The surface covered by the binder lay across a set of strands and their adjoining loops in a bacterial RNA 2',3'-cyclic phosphodiesterase. It mixed aromatic and aliphatic side chains with histidines, threonines and many charged residues. The binder, a 68-residue minibinder, was edited in successive candidates, each compared with the best design up to that point, here called the reference. All structures and outcomes were computed, and none was confirmed by experiment.

Target sequence: MIRSFLAIDLPERQKEVVADYIQELRGVPSKIKWVSPHQTHLTLKFFGSITPETVEKISQTLSPVISDYLRFHLTLKGLSAFPNLFRPRVIWIGLEGEIENLQGLHRTIELALVPLGIPKDDRVFQGHLTLGRNKDTQINEPLYRGLSEGLEKETAPFVVEELILFRSDLKPSGPVYTKLEVFPLKKE

Starting binder sequence: GRITIFVRPIEERDGRRRLPVTVDDEDDPVNRTYLLDLDSPDPFAPLEPEIARALANVTGPGEVVIER

In silico complex, binder last:
Amino acid sequence: MIRSFLAIDLPERQKEVVADYIQELRGVPSKIKWVSPHQTHLTLKFFGSITPETVEKISQTLSPVISDYLRFHLTLKGLSAFPNLFRPRVIWIGLEGEIENLQGLHRTIELALVPLGIPKDDRVFQGHLTLGRNKDTQINEPLYRGLSEGLEKETAPFVVEELILFRSDLKPSGPVYTKLEVFPLKKE
Amino acid sequence: GRITIFVRPIEERDGRRRLPVTVDDEDDPVNRTYLLDLDSPDPFAPLEPEIARALANVTGPGEVVIER
């Protein structure tokens, strides 16, 4: 069984900007467990634990579908939190840009996977990157202010050039991601 | 580690009831958002069984926590 997911990996420039945002927020006293910026990615579909045979079928099915899909631009924008900025349990940064292209890609992938018996999850409803997790239930005014100031933060646009099928191995030191397959999108 | 499930209010889409769910795994920052079809024969089919069981008794929006 292989724990697997399909995602857009961020370019190094965007990972560096995310790291800078996290460092800025670390300046606020809090009990947040921050995510390693080098492990950030935008997940399109989580497969869970699947067989190697299913991984191969997914790769064979998705390769021609993704290779025909034109590249598009996205931007990371807006620090936010679940459930809200006042009681932030999960801190994240939002996604903007050519969102209709991203949603179309997601729908295309979901439809392509139906014959393999993989349940639809309908859509990437709200793309986001998790930056950290807050275990503290106490109100933290300085953290609220820091998050609120980040509502307008945005990165330079980046091109979605490929999707990656990852293997996730959960280790005591944290997850280890291995690229199983890389799916280039179509150049213009 | 801890899994937190954020359950949002039911939405109606194409005449079907949808349940927006975000799964956040503390040990694995793979972010997962679902729009579950409550009118399907198996609304929780996209979810891992442990998560599906945790949602079985949910009556409204909120947070559900699983400790692993």

The candidate D27N+Y34W was predicted to be a poorer binder than the starting reference. Binder loop residue D27 had only grazed target L170 and P175, while strand residue Y34 had rested against target D121. The candidate could not be placed reliably, so the cost of the lost charge could not be separated from that of the larger ring.

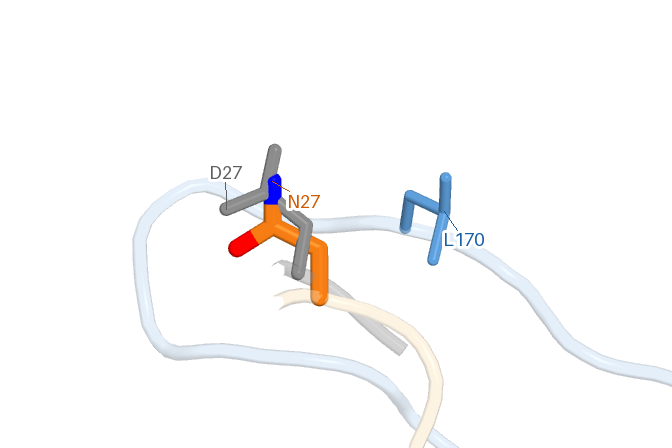
D27N is shown near target L170, with the candidate laid onto the reference pose, the old side chain gray, the new one orange and the target residue blue. Here and below, any dashes link polar atoms that lie close in one sampled model; only those that persist from model to model count as bonds in the text.

L35G+A56R produced far tighter predicted binding and became the reference. Binder L35 had brushed target D122 and R123, whereas G35 formed a backbone hydrogen bond to target D121, and binder F6 gained packing against target P83. Removing the side chain may have let the strand approach this target loop. Helix position 56 made no lasting contact before or after, although neither edit was tested alone.

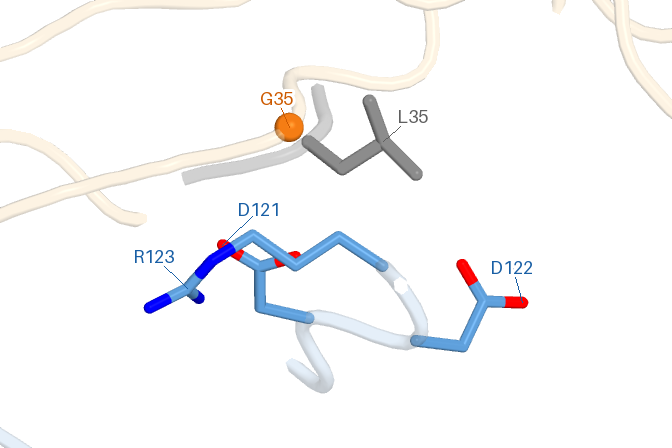
L35G is shown beside target D121, D122 and R123.

According to the model, F6Y+E48Q probably impaired recognition of the target severely. Binder F6 had sat among target F82, P83, R89 and V90, and binder E48 had paired with target R3 while touching F46. No dependable pose emerged. A hydroxyl may have suited the largely nonpolar patch poorly, and a neutral amide could not have preserved the salt bridge.

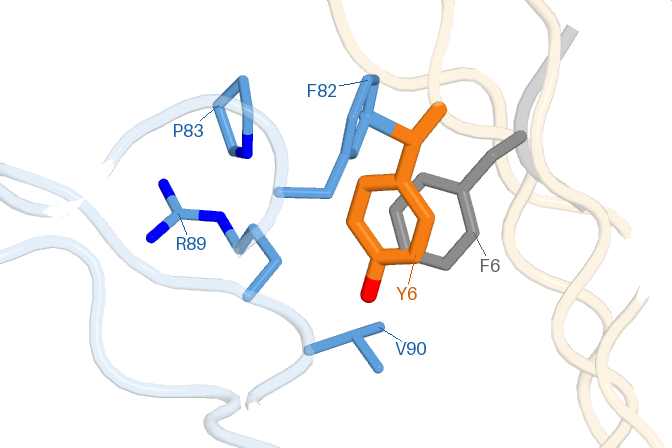
F6Y is shown among target F82, P83, R89 and V90.

With D24A+Y34I installed, the binder was expected to be far inferior. Binder D24 had packed against target V90 and R133 and formed a salt bridge with the latter, whereas binder Y34 had made only glancing contact. The candidate's placement was uncertain, but loss of the carboxylate facing the arginine was a plausible cause.

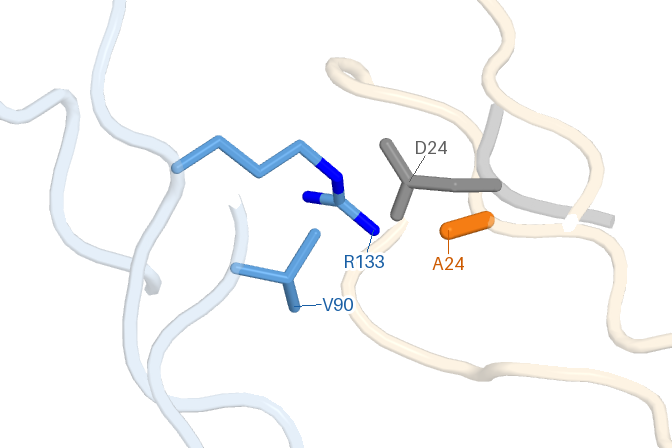
D24A is shown with target V90 and R133.

For E48D+E63Q, the computed verdict was strongly unfavorable. Binder E48 and E63 had formed salt bridges with target R3 and R89, respectively. Shortening one acid and neutralizing the other could have weakened both pairings, though there was no trustworthy pose in which to check this.

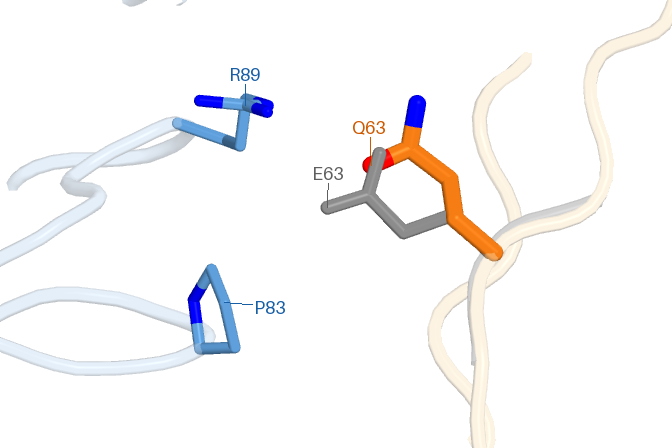
E63Q is shown near target P83 and R89, with the candidate laid onto the reference pose.

The N31D+G35E candidate underperformed the reference in predicted binding. Binder N31 had hydrogen bonded to target T130 and the backbone of H128, and D31 traded these links for a backbone hydrogen bond to target T43. Binder E35 leaned on target V124 but lost the glycine's bond to target D121. Packing against target F82, P83 and V90 also diminished, suggesting a wider shift of the binder.

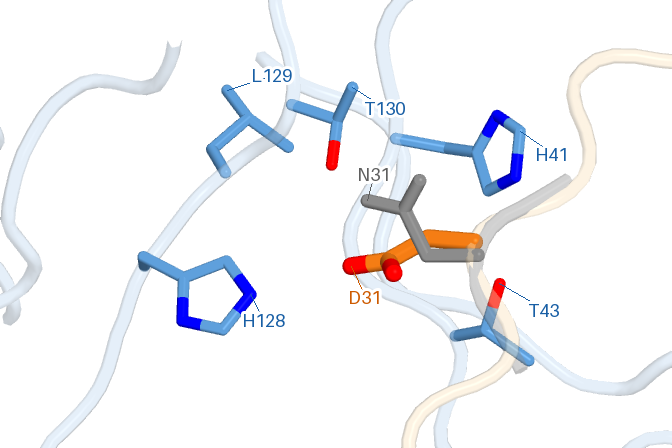
N31D is shown with target H41, T43, H128, L129 and T130.

T22I+P46L was predicted to be a far better binder and became the reference. Binder position 22 still met target F82, now with a wholly nonpolar side chain that presumably suited the ring better. In a binder loop, L46 kept the proline's contact with target P119 and also reached D121. Binder N31 gained hydrogen bonds to target H41 and T43, although binder F6 lost target P83 and binder E48 lost its salt bridge. Either edit, or both, could have supplied the gain.

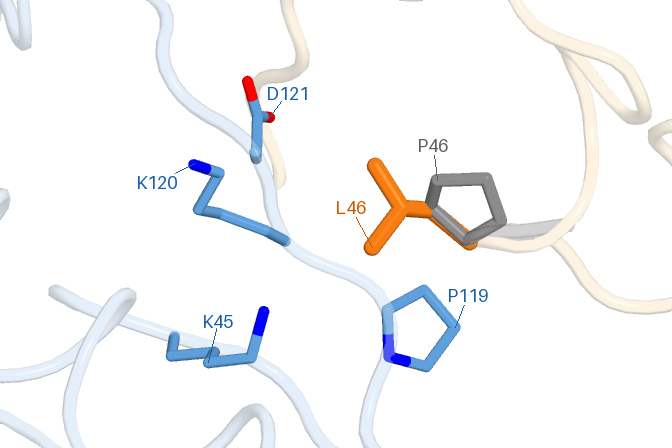
P46L is shown beside target K45, P119, K120 and D121.

Compared with this reference, I22S+N31A produced far looser modelled binding. Binder I22 had covered target F82, and binder N31 had hydrogen bonded to target H41, T43, H128 and T130. The complex was not predicted with confidence. Serine offered little nonpolar surface and alanine no side-chain hydrogen bonds, so both sites may have suffered.

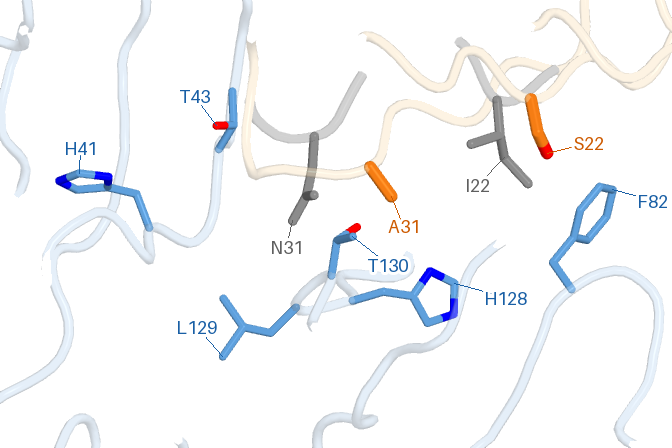
N31A and I22S are shown with target H41, T43, F82, H128, L129 and T130.

In the model, F6V+Y34M probably weakened recognition greatly. Binder V6 retained target F82 but no longer reached R89 or V90, consistent with a need for a broader side chain. Binder M34 gained a backbone hydrogen bond to target R123, while binder N31 lost bonds to target H41 and T130 and gained one to H128. The damage could not be assigned to position 6 alone.

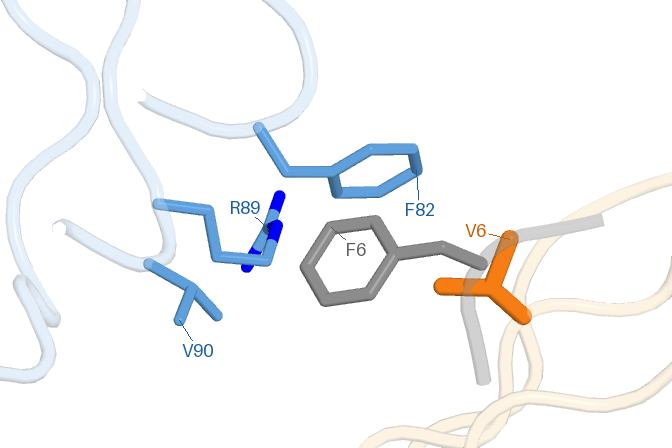
F6V is shown with target F82, R89 and V90.

With V30L+R32L installed, the binder was expected to be superior, and both edits were carried forward. Binder L30 kept the valine's packing against target F5, F46 and Y177, and met T43 through a backbone hydrogen bond instead of packing. Binder R32 had held a positive charge near target R3, whereas L32 lay against target T43 and F46. Relief of that repulsion and a better nonpolar fit were both plausible contributions. Binder E48 also replaced D25 in a salt bridge with target R3, and binder N31 gained a hydrogen bond to target T40.

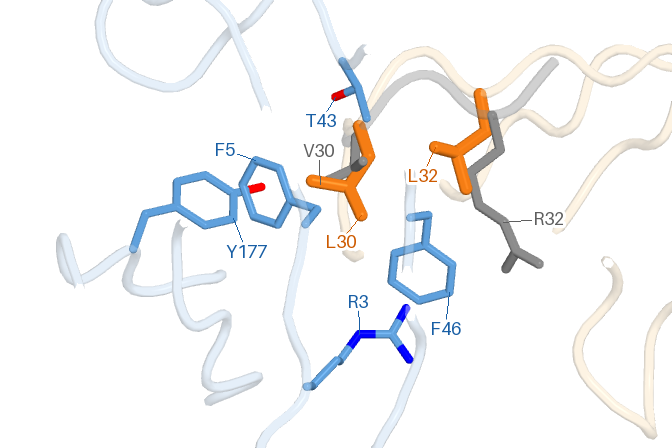
V30L and R32L are shown with target R3, F5, T43, F46 and Y177.

For R18K+N31D, the predicted verdict was about neutral, and the reference was kept. Binder K18 preserved the salt bridge to target D122. Binder D31 lost the hydrogen bonds to target T40 and H41 but kept those to T130, along with packing on H128 and L129. This tolerance hinted that G35E had been the costlier part of N31D+G35E, although the surrounding sequence had since changed.

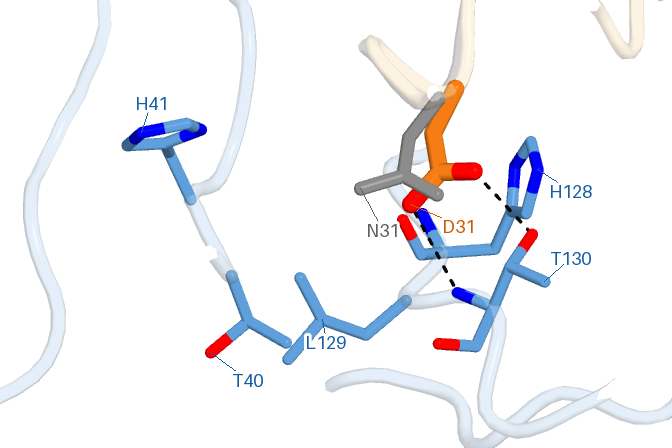
N31D is shown with target T40, H41, H128, L129 and T130.

The I22T+G35A candidate fell far short of the reference in computed binding. Binder I22 had lain against target F82, and binder G35 had bonded through its backbone to target D121. No reliable placement was found. Threonine restored a polar group beside the ring, and even a methyl group at position 35 might have crowded the target loop.

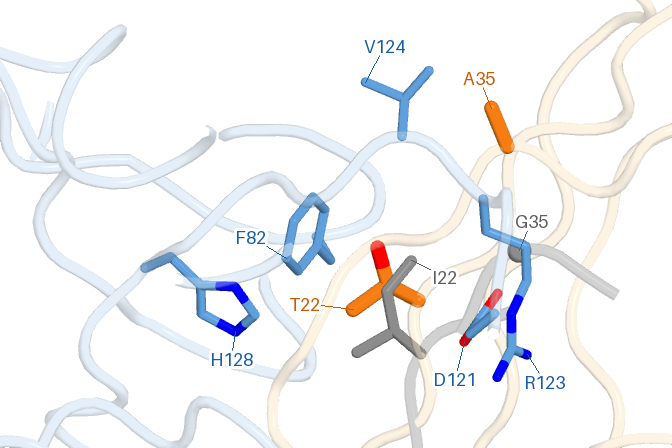
I22T and G35A are shown with target F82, D121, R123, V124 and H128.

R13K+L30F was predicted to be a much poorer binder. Binder R13 had hydrogen bonded to the backbone of target D122 and touched V124, while binder L30 had nestled among target F5, F46 and Y177. With the new pose uncertain, it could only be inferred that phenylalanine was too bulky or that lysine replaced the guanidinium group badly.

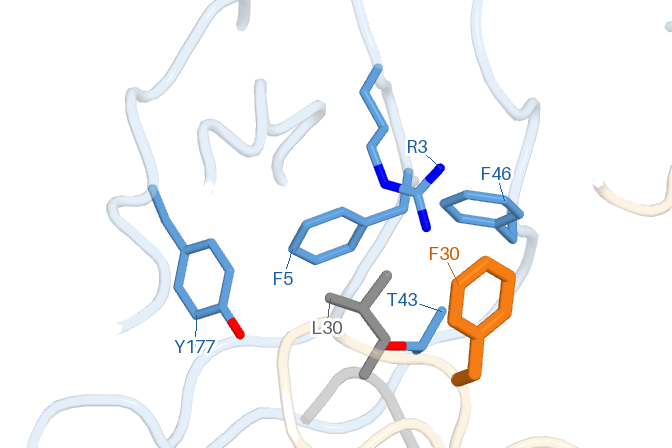
L30F is shown among target R3, F5, T43, F46 and Y177.

L46F+E63D produced looser predicted binding than the reference. The binder's new phenylalanine kept target P119 and D121 and added D122, and binder D63 exchanged packing on target P83 for a salt bridge with R89. However, binder R13 lost both of its target partners, and binder D24 slipped off target V90. The local gains may have come at the expense of fit elsewhere.

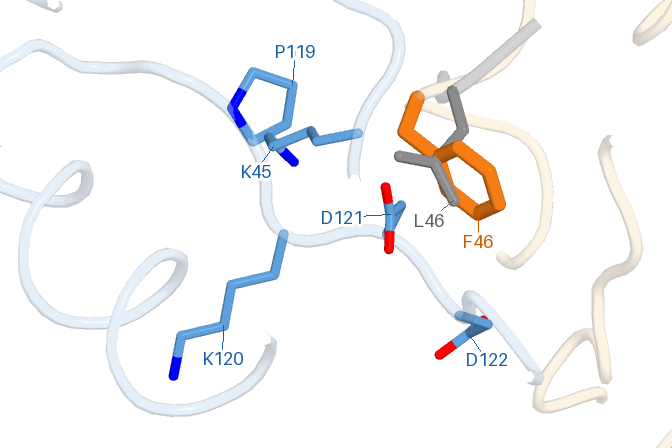
L46F is shown beside target K45, P119, K120, D121 and D122.

By the model's estimate, L30I+Y34H probably impaired recognition sharply. Binder I30 packed against target F5, T43 and F46 but no longer against Y177, perhaps because isoleucine branches closer to the backbone. Binder H34 formed a hydrogen bond to target D121, which the tyrosine had only skimmed, but neighboring T33 lost its backbone bond to target R123. Either edit might have disturbed this stretch of the binder.

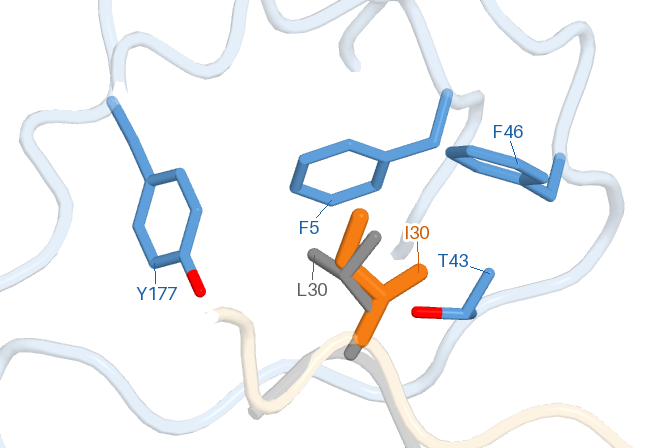
L30I is shown with target F5, T43, F46 and Y177.

With L32I+E63P installed, the binder was expected to be markedly inferior. Binder I32 still touched target T43 and F46, and position 63 moved from target P83 to R89. Binder R13 lost target V124, and binder N31 its bond to target T40. These modest changes did not explain so large a decline, although proline, which lacks a backbone NH, may have strained its strand.

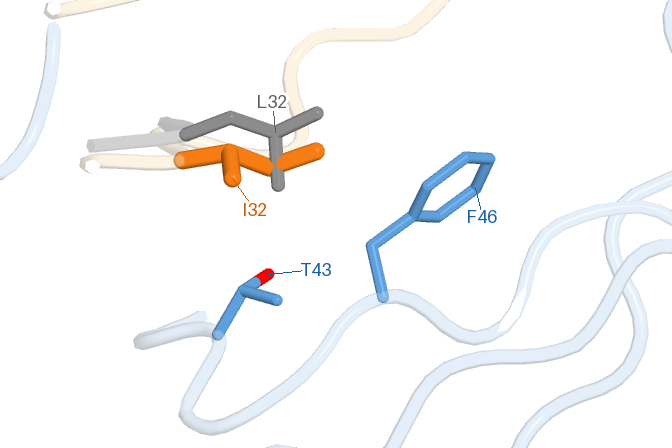
L32I is shown against target T43 and F46.

For D24E+N31A, the computed verdict was strongly unfavorable. Binder D24 had paired with target R133, and binder N31 had hydrogen bonded to target T40, H41 and T130. As with the earlier N31A candidate, no pose could be trusted. That recurrence suggested a need for a polar side chain at position 31, though the longer acid at 24 may also have fitted badly.

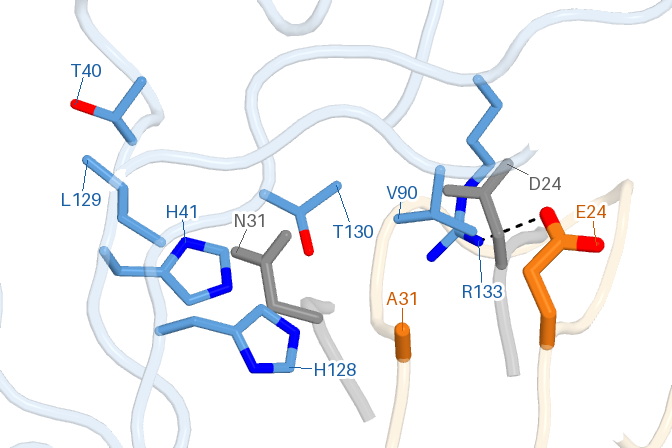
N31A and D24E are shown with target T40, H41, V90, H128, L129, T130 and R133.

The best design overall carried T22I+V30L+R32L+L35G+P46L+A56R. It was predicted to bind far better than the starting binder, through a confidently modelled interface.

Final binder sequence: GRITIFVRPIEERDGRRRLPVIVDDEDDPLNLTYGLDLDSPDPFALLEPEIARALRNVTGPGEVVIER

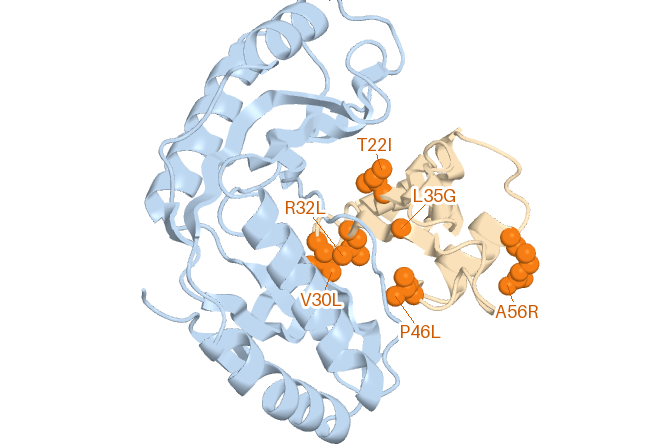
The final complex is shown with the target pale blue, the binder pale orange and the side chains that differ from the start as orange spheres.

Because edits came in pairs, the preferences at single positions remained inferences. The predictions favored well-fitted nonpolar side chains on the binder: phenylalanine at 6 and isoleucine at 22 over target F82, leucines at 30 and 32 on the patch formed by target F5, T43, F46 and Y177, and leucine at 46 against target P119. They also favored glycine at 35, bonding to target D121, and a hydrogen-bonding residue at 31 facing target T130, either asparagine or, in one setting, aspartate. Around this core, the favored design kept complementary charges, with binder D24 facing target R133, E26 facing target K135, D28 and E48 facing target R3, and a basic residue at 18 facing target D122, whose backbone was held by binder R13. The predictions argued against a positive charge near target R3, alanine at 24 or 31, a side chain at 35, and small polar residues at 22. Even seemingly conservative replacements at 6, 30 and 32 appeared in much poorer candidates, suggesting that shape mattered alongside hydrophobicity.